The target is an integrase catalytic domain-containing protein from Xanthomonadaceae.

Target sequence: MTEPDTAWASDFTFIRTHEGWMYLAVVIDLFSRQVVGWAMRDRADTELVVQALLSAVWRRKPNAGCLVHSDQGSVYTSDDWQSFLASHGLVCSMSRRGNCHDNAPMESFFGLLKRERIRRRIYPTKDAARAEVFDYIEMFYNPNRRHGSTGDLSPVEFERRYAQRGS

Starting binder: NKEKHKEEIKTLKFPVGHLKRMIRNLKASIKFFKELEKKHGNDPEIEKEIKFYEELLKDFKEEYEEIKKELEEEEKKQ

The predicted pose of the binder on its target:
Amino acid sequence: MTEPDTAWASDFTFIRTHEGWMYLAVVIDLFSRQVVGWAMRDRADTELVVQALLSAVWRRKPNAGCLVHSDQGSVYTSDDWQSFLASHGLVCSMSRRGNCHDNAPMESFFGLLKRERIRRRIYPTKDAARAEVFDYIEMFYNPNRRHGSTGDLSPVEFERRYAQRGS
Amino acid sequence: NKEKHKEEIKTLKFPVGHLKRMIRNLKASIKFFKELEKKHGNDPEIEKEIKFYEELLKDFKEEYEEIKKELEEEEKKQ
């Protein structure tokens, strides 16, 4: 990727609480590795992933033709998901022939979230889990977590340097 | 009760499947980077990426085994 908001990846994972399981869906920009949208629900359903993507669309306002990569799971093959993509000018990509490397940013994000913040904890409440995810994504990962793949820049810093070059 | 137990089994199946998929994807990513290193010679940055993904793979495998064991224990209670 050579610029932001040309291809996104979407996936979701689980987080345990003493009040039950929570599910976290994220949308990651494949250029900067920024989490550009996310949502949490107590169900792993289509609404979860649509809410995450809606937040990304509101935050980024991508041009028509932005690709959204996902696996071929039932949530991402649903008519609701496909209709939502189409209504916002987004292009679905679910090919198994897609490069496994395109999944690497998502694997990295979920791995880092679990290694750096969750650390096998079971949160006391669903609200505690939400607060931890908000803090991790918005206060640490996006603005401050440096990555070798972006020249030791955080996702926000990487995009900022790109924008400065384009101005 | 039996409905709550049945619901717990359903709940555990998602993370088992998800972790299995993450493990499969990590293995493919590691293979890709190792092939890249072979083709283009040793590169300290590629080696760093391989080690990072191997650590994540270990983490996901450990979590997978824990939750898979929970699922198996719940299934034995039927």
């Amino acid at each position: 990727m050579t610029e932001p908001d040309t291809a996104w990846a979407s996936d979701f994972t689980f987080i345990r609480t003493h009040e039950g399981w929570m599910y976290l869906a994220v949308v990651i920009d494949l250029f900067s590795r920024q989490v550009v949208g996310w949502a949490m629900r107590d169900r792993a359903d289509t609404e979860l992933v649509v809410q995450a993507l809606l937040s990304a669309v509101w935050r980024r306002k991508p041009n028509a033709g932005c690709l959204v990569h996902s696996d071929q799971g039932s949530v991402y093959t649903s008519d609701d998901w496909q209709s939502f993509l189409a209504s916002h000018g987004l292009v679905c990509s679910m090919s198994r022939r897609g490069n496994c490397h395109d999944n690497a940013p998502m694997e990295s994000f979920f791995g880092l979230l679990k290694r750096e913040r969750i650390r096998r904890r079971i949160y006391p409440t669903k609200d505690a889990a939400r607060a931890e995810v908000f803090d991790y994504i918005e206060m640490f990962y996006n603005p401050n977590r440096r990555h070798g793949s972006t020249g030791d820049l955080s996702p926000v810093e990487f995009e900022r340097r790109y924008a400065q070059r384009g101005s | 009760n039996k409905e709550k137990h049945k619901e717990e089994i359903k709940t555990l199946k998602f993370p088992v499947g998800h972790l299995k998929r993450m493990i499969r994807n990590l293995k493919a990513s590691i293979k890709f980077f190792k092939e890249l290193e072979k083709k283009h010679g040793n590169d300290p940055e590629i080696e760093k990426e391989i080690k990072f993904y191997e650590e994540l793979l270990k983490d996901f495998k450990e979590e997978y085994e824990e939750i898979k064991k929970e699922l198996e224990e719940e299934e034995k209670k039927q």

All structures here are computed rather than measured, and every verdict on binding is a prediction drawn from the modeled interface.

## Design 1: M22Q, E66K, I67F

With M22→Q, E66→K and I67→F set against the parent, the best design so far, the predicted advantage goes to the parent. On helix 1, Q22 hydrogen-bonds to target E107 but gives up methionine's contact with target F110. On helix 2, F67 reaches more of the target, but K66 trades a salt bridge with target R120 for a position near target R16, where like charges probably repel. The starting binder stays the parent.

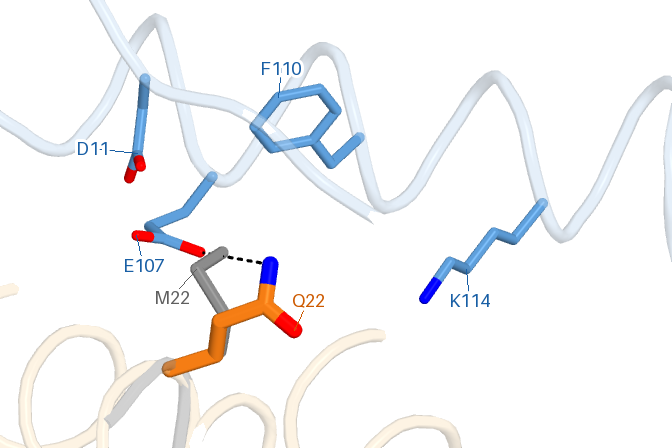
M22→Q near target D11, E107, F110 and K114, with the old side chain gray, the new one orange and target residues blue. Throughout, dashed lines are the polar contacts of just the one model drawn; some don't hold up in repeat predictions, and the text doesn't count them.

## Design 2: L26M, Y53F, D59Q

Carrying L26→M, Y53→F and D59→Q, this design binds less favorably than the parent in the model. M26 on helix 1 and F53 on helix 2 keep their respective target partners, E107 and A104. Neutral Q59 still touches target R115 but cannot form aspartate's salt bridge, a plausible cost. None is kept.

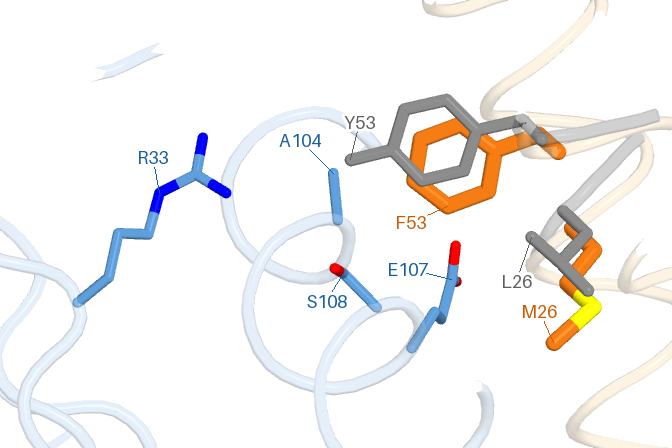
Y53→F and L26→M with target R33, A104, E107 and S108.

## Design 3: S29I, F32W

S29→I and F32→W, both on helix 1, are expected to strengthen the complex. Serine's hydrogen bond to target E107 goes, but binder N25 supplies one, and I29 lies against target C100, A104 and E107. W32 extends from target H101 to C100 and P155. The larger side chains probably bury more surface, and this design becomes the parent.

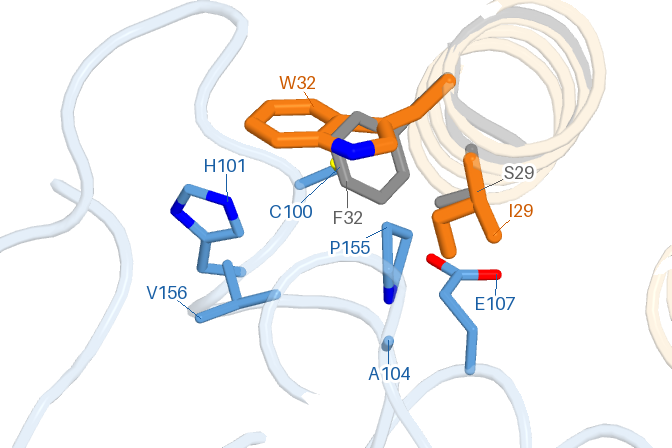
S29→I and F32→W near target C100, H101, A104, E107 and P155, with the old binder laid onto the new pose.

## Design 4: L12R, F52L

L12→R with F52→L falls behind the parent in predicted binding. On helix 1, L12 rests against target W21, whereas R12 finds no steady partner. On helix 2, the smaller L52 only grazes target S108 and L112, which phenylalanine covers. Either loss of packing could be responsible, and both mutations are dropped.

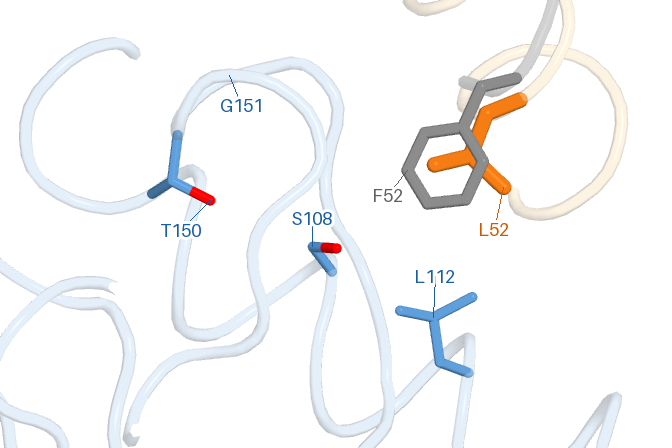
F52→L beside target S108, L112, T150 and G151.

## Design 5: L26Y, E62Y

The L26→Y, E62→Y design is modeled to bind far less favorably than the parent. Y26 adds a hydrogen bond to the backbone of target E107, but Y62 on helix 2 replaces a salt bridge to target R120 with simple contact. Binder F52 and F60 also lose touch with target S108 and F110, respectively, so the added bulk may disturb nearby packing. The parent stands.

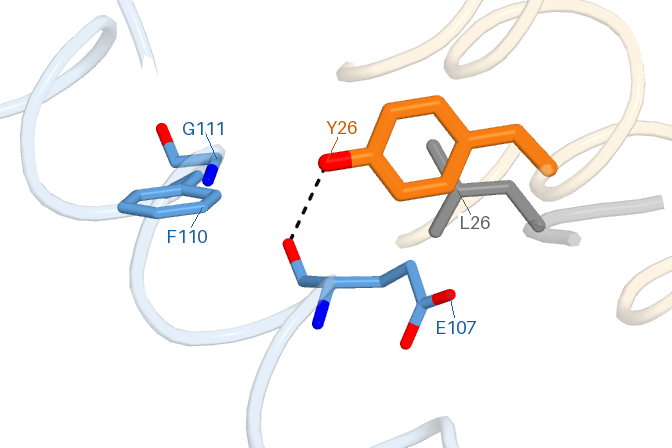
L26→Y beside target E107, F110 and G111.

## Design 6: P15F, H18R, A28T

P15→F, H18→R and A28→T, all on helix 1, are expected to weaken the complex greatly. Locally they look attractive: F15 adds target Y23, R18 exchanges a hydrogen bond to target T13 for salt bridges with D11 and D71, and T28 settles against target C100. Binder T11, F14 and L26 each lose a contact, perhaps through crowding, but that hardly explains so large a drop. All three mutations are discarded.

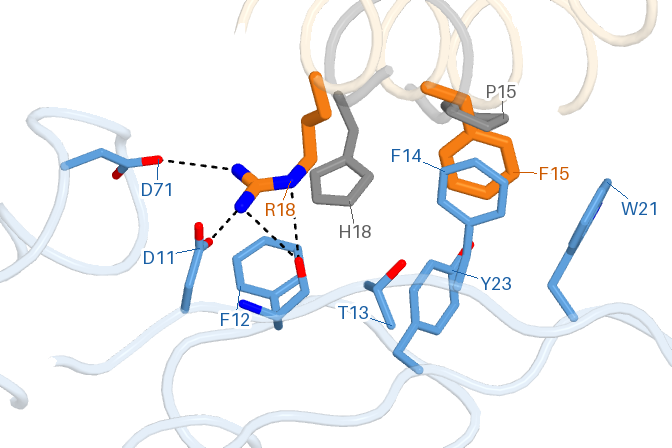
H18→R and P15→F among target D11, F12, T13, F14, W21, Y23 and D71.

## Design 7: W32L, E63Y

Between W32→L with E63→Y and the parent, the prediction favors the parent by a wide margin. L32 keeps target C100 and H101 but no longer reaches P155. On helix 2, Y63 still touches target F14 but loses glutamate's salt bridge to K114. The smaller surface and the missing charge may both matter, and neither mutation is retained.

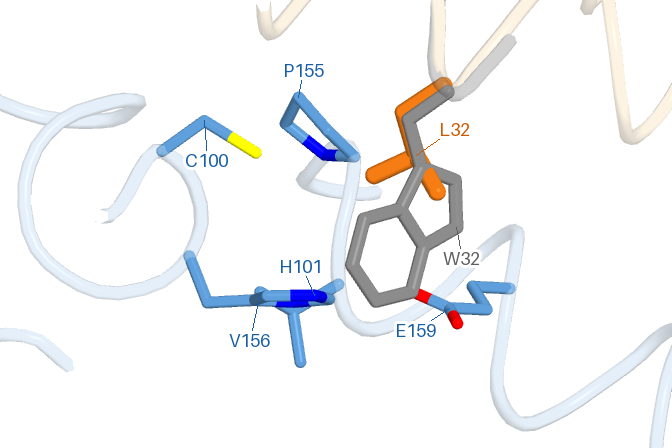
W32→L near target C100, H101, P155, V156 and E159.

## Design 8: E49D, D59E

With E49→D and D59→E on helix 2, modeled binding is about as favorable as the parent's. Neither acid at 49 has a steady target contact, and E59 preserves the salt bridge to target R115. Taken with design 2, this suggests that charge matters more than length at 59. The parent is unchanged.

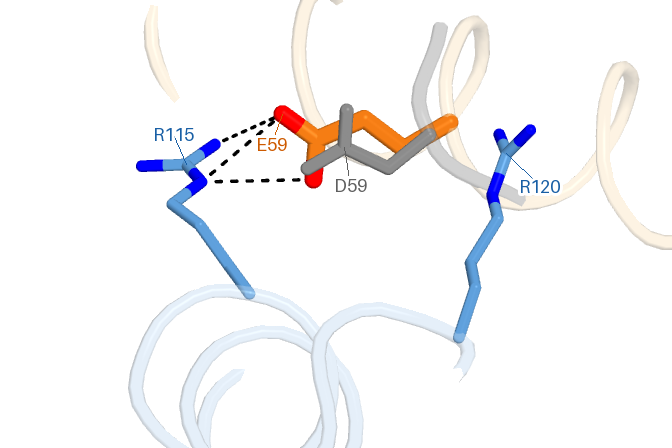
D59→E with target R115 and R120.

## Design 9: E63R, I67L

E63→R and I67→L are expected to weaken the complex severely. The model cannot place this binder with confidence, so its contacts are unknown. In the parent, both helix 2 residues touch target F14, and E63 pairs with target K114. Putting a positive charge beside that lysine is the likelier problem, though L67 cannot be cleared. Both are set aside.

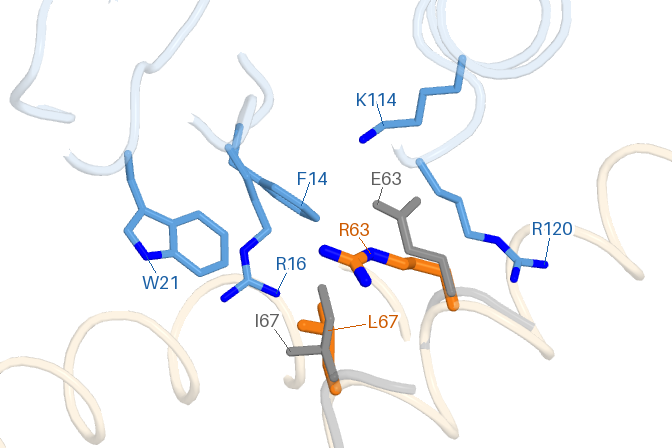
E63→R and I67→L near target F14, R16, K114 and R120, with the variant laid onto the earlier design's pose.

## Design 10: L26I, F52L

L26→I with F52→L ties the parent in predicted binding. I26 meets target E107 as leucine does. L52 again only brushes target S108 and L112, while binder Y53 gains contact with S108 and a hydrogen bond to the backbone of target A104. Since L52 is tolerated here, R12 becomes the stronger suspect in design 4. The parent stays.

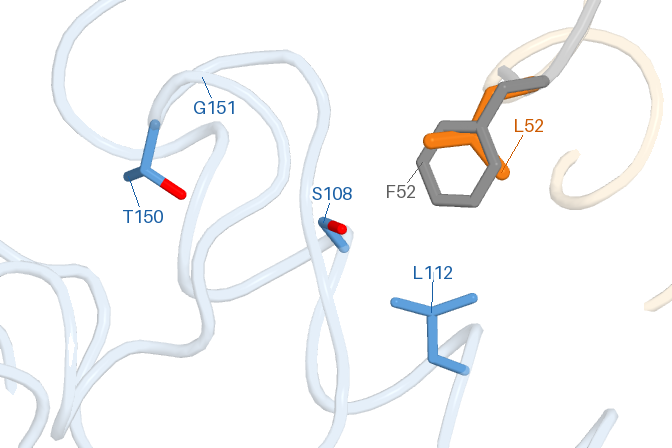
F52→L near target S108, L112, T150 and G151.

## Design 11: M22R, F52H

The M22→R, F52→H design binds more favorably than the parent in the model. R22 keeps methionine's contact with target F110 while adding salt bridges to target D11 and E107 and a hydrogen bond to the backbone of target F12. Arginine suits such a site, with a long aliphatic stem for the ring and a charged tip for the acids. H52 still touches target L112 and now hydrogen-bonds to S108, while binder Y53 bonds to the backbone of target A104. Both mutations pass into the new parent.

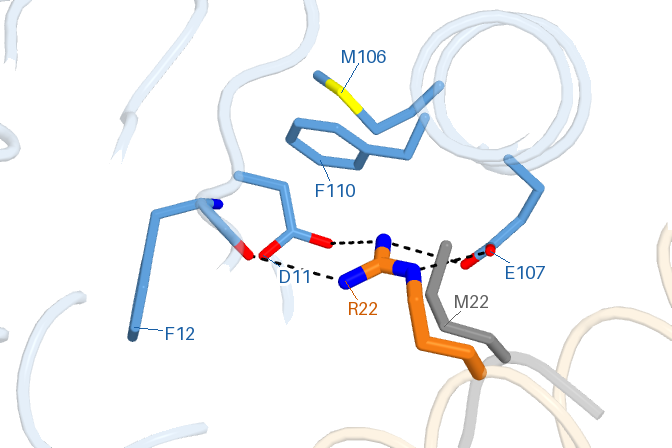
M22→R among target D11, F12, M106, E107 and F110.

## Design 12: Y53K, E66T

Y53→K and E66→T, on helix 2, are expected to weaken the complex sharply. K53 hydrogen-bonds to target S108, but tyrosine's packing and its bond to the backbone of target A104 disappear, as does binder H52's bond to S108. T66 loses the salt bridge to target R120 and finds no steady replacement. Damage at two separate sites may explain the size of the drop. Neither is kept.

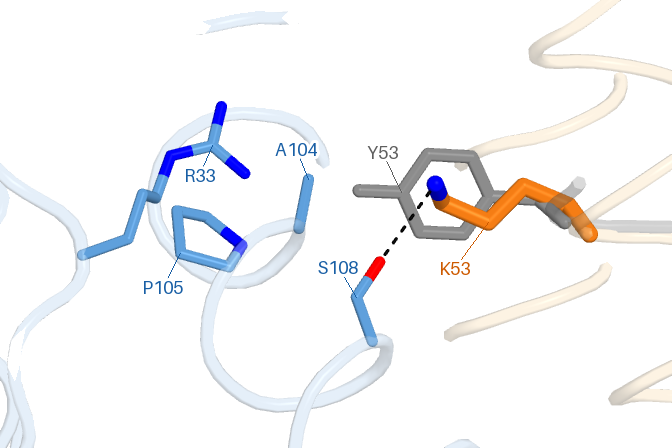
Y53→K near target R33, A104, P105 and S108.

## Design 13: W32Y, Y53W

Comparing W32→Y plus Y53→W with the parent, the predicted advantage lies with the parent. Y32 retains target C100 and H101. W53 spreads over target A104, E107 and S108 but loses the backbone hydrogen bond, and binder L26, I29 and H52 each lose an interaction. The larger ring may fit poorly among these neighbors. The parent is retained.

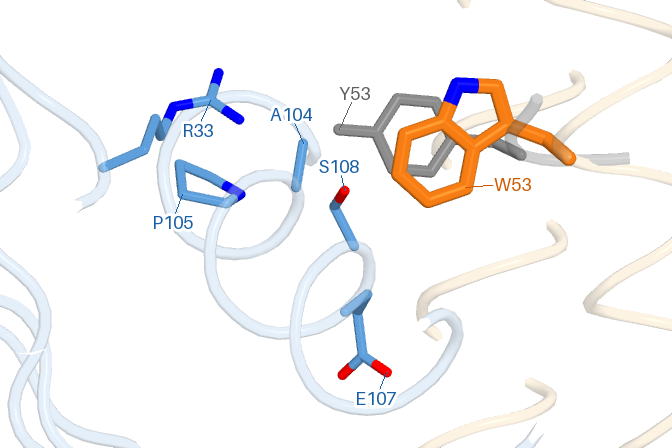
Y53→W with target R33, A104, P105, E107 and S108.

## Design 14: P15V, H18L, I29V

With P15→V, H18→L and I29→V on helix 1, modeled binding is more favorable than the parent's. V15 keeps proline's target partners, F14 and W21, and restores a backbone NH to the helix. L18 gives up target T13 and F14 to lie against the ring of target F12. V29 holds target N103 and A104 but releases C100 and E107, and binder L12 regains target W21. A better nonpolar fit is plausible, though the contacts single out no one mutation. All three enter the new parent.

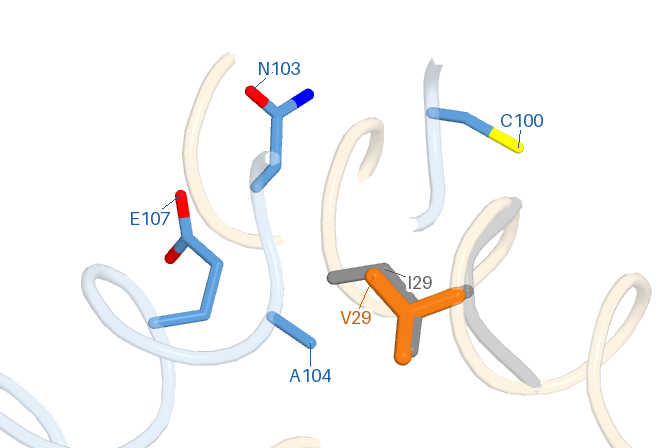
I29→V near target C100, N103, A104 and E107.

## Design 15: V15L, A28S

V15→L and A28→S are expected to leave the complex about as stable as before. L15 reaches target Y23 in addition to F14 and W21, but binder L12 loses W21, which may offset the gain. S28 touches target C100 as alanine does. The parent keeps V15 and A28.

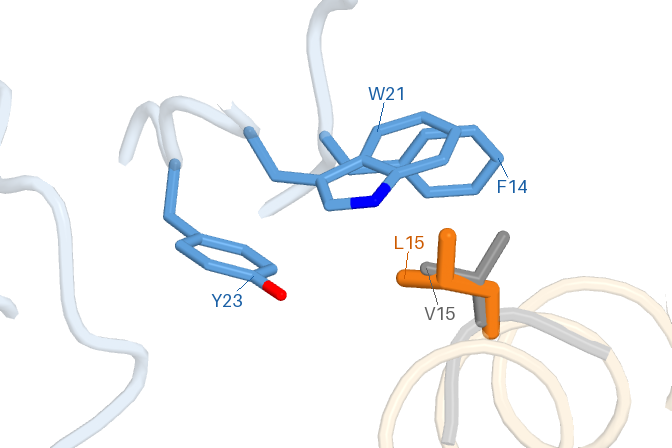
V15→L beside target F14, W21 and Y23.

## Design 16: E49R, E62K

E49→R with E62→K trails the parent in predicted binding. R49 makes fuller contact with target S149, which glutamate only skims. K62, however, turns a salt bridge with target R120 into a meeting of like charges, the more probable cause. Both helix 2 mutations are dropped.

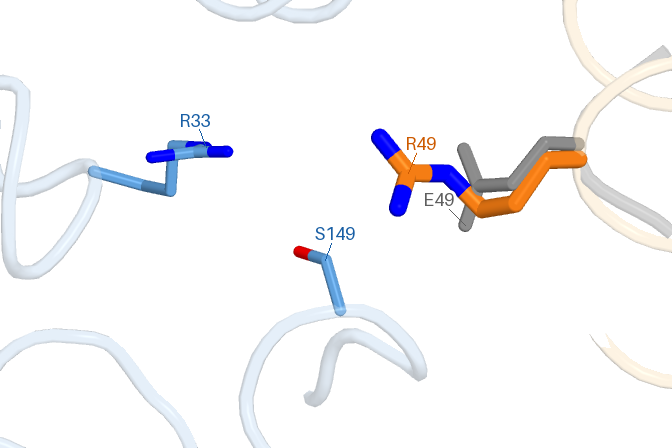
E49→R near target R33 and S149.

## Design 17: E8N, E70D

The E8→N, E70→D design is modeled to bind about as well as the parent. E8 on helix 1 is only marginally in contact with target R16 and W21, so little seems lost when N8 has no steady partner. D70 on helix 2 maintains the salt bridge to target R16. The parent carries on.

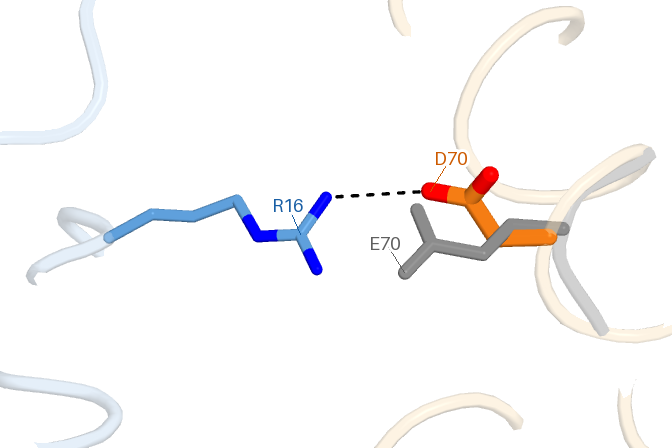
E70→D beside target R16.

## Design 18: H52F, E66D

H52→F and E66→D are expected to leave binding essentially unchanged. F52 replaces the hydrogen bond to target S108 with packing and still touches L112, while D66 keeps the salt bridge to target R120. This hints that R22 contributes more than H52 in design 11, although no design isolates it. Neither mutation is adopted.

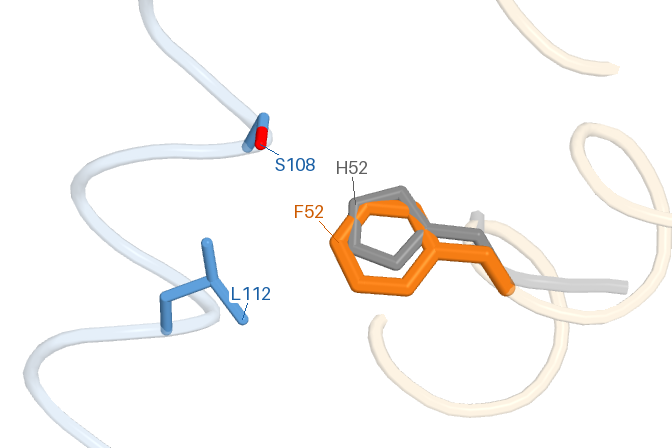
H52→F beside target S108 and L112.

## The resulting binder

Design 14 is the best overall, with a confidently modeled interface and predicted binding far better than the starting binder's. It differs from the start by P15→V, H18→L, M22→R, S29→V, F32→W and F52→H.

Final binder: NKEKHKEEIKTLKFVVGLLKRRIRNLKAVIKWFKELEKKHGNDPEIEKEIKHYEELLKDFKEEYEEIKKELEEEEKKQ

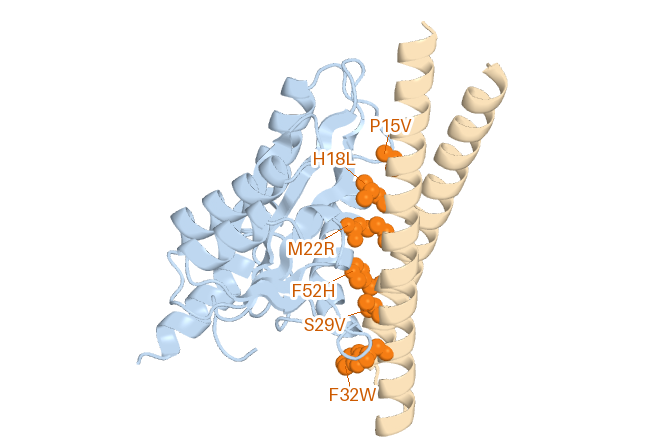
The whole final complex, with the target pale blue, the binder pale orange and side chains that differ from the start as orange spheres.

## What this target wants

Because mutations always come in groups, preferences at single positions are inferences. On helix 1, the predictions favor nonpolar residues at binder 12, 14, 15, 18 and 19 against the target's aromatic F12, F14, W21 and Y23, with valine or leucine at 15. Arginines at binder 21 and 22 meet the target's acidic D11, D71 and E107. Further along, the favored choices are leucine or isoleucine at 26, a branched aliphatic residue at 29, and tryptophan at 32 against target C100 and H101.

On helix 2, the predictions favor tyrosine at 53, which combines packing with a hydrogen bond to the backbone of target A104, while 52 accepts histidine or phenylalanine. Binder L56 and F60 cover the target helix around G111. Acids at binder 59, 62, 63, 66 and 70 complement the target's basic K114, R115, R120 and R16, and either aspartate or glutamate appears to serve at 59, 66 and 70.

The main thing to avoid is neutralizing or reversing those acids, since every design that does so is predicted to bind worse. Arginine at 12 or 18, aromatic bulk at 15 or 26, and replacements for Y53 also appear only in designs with poorer predictions, even where they add contacts.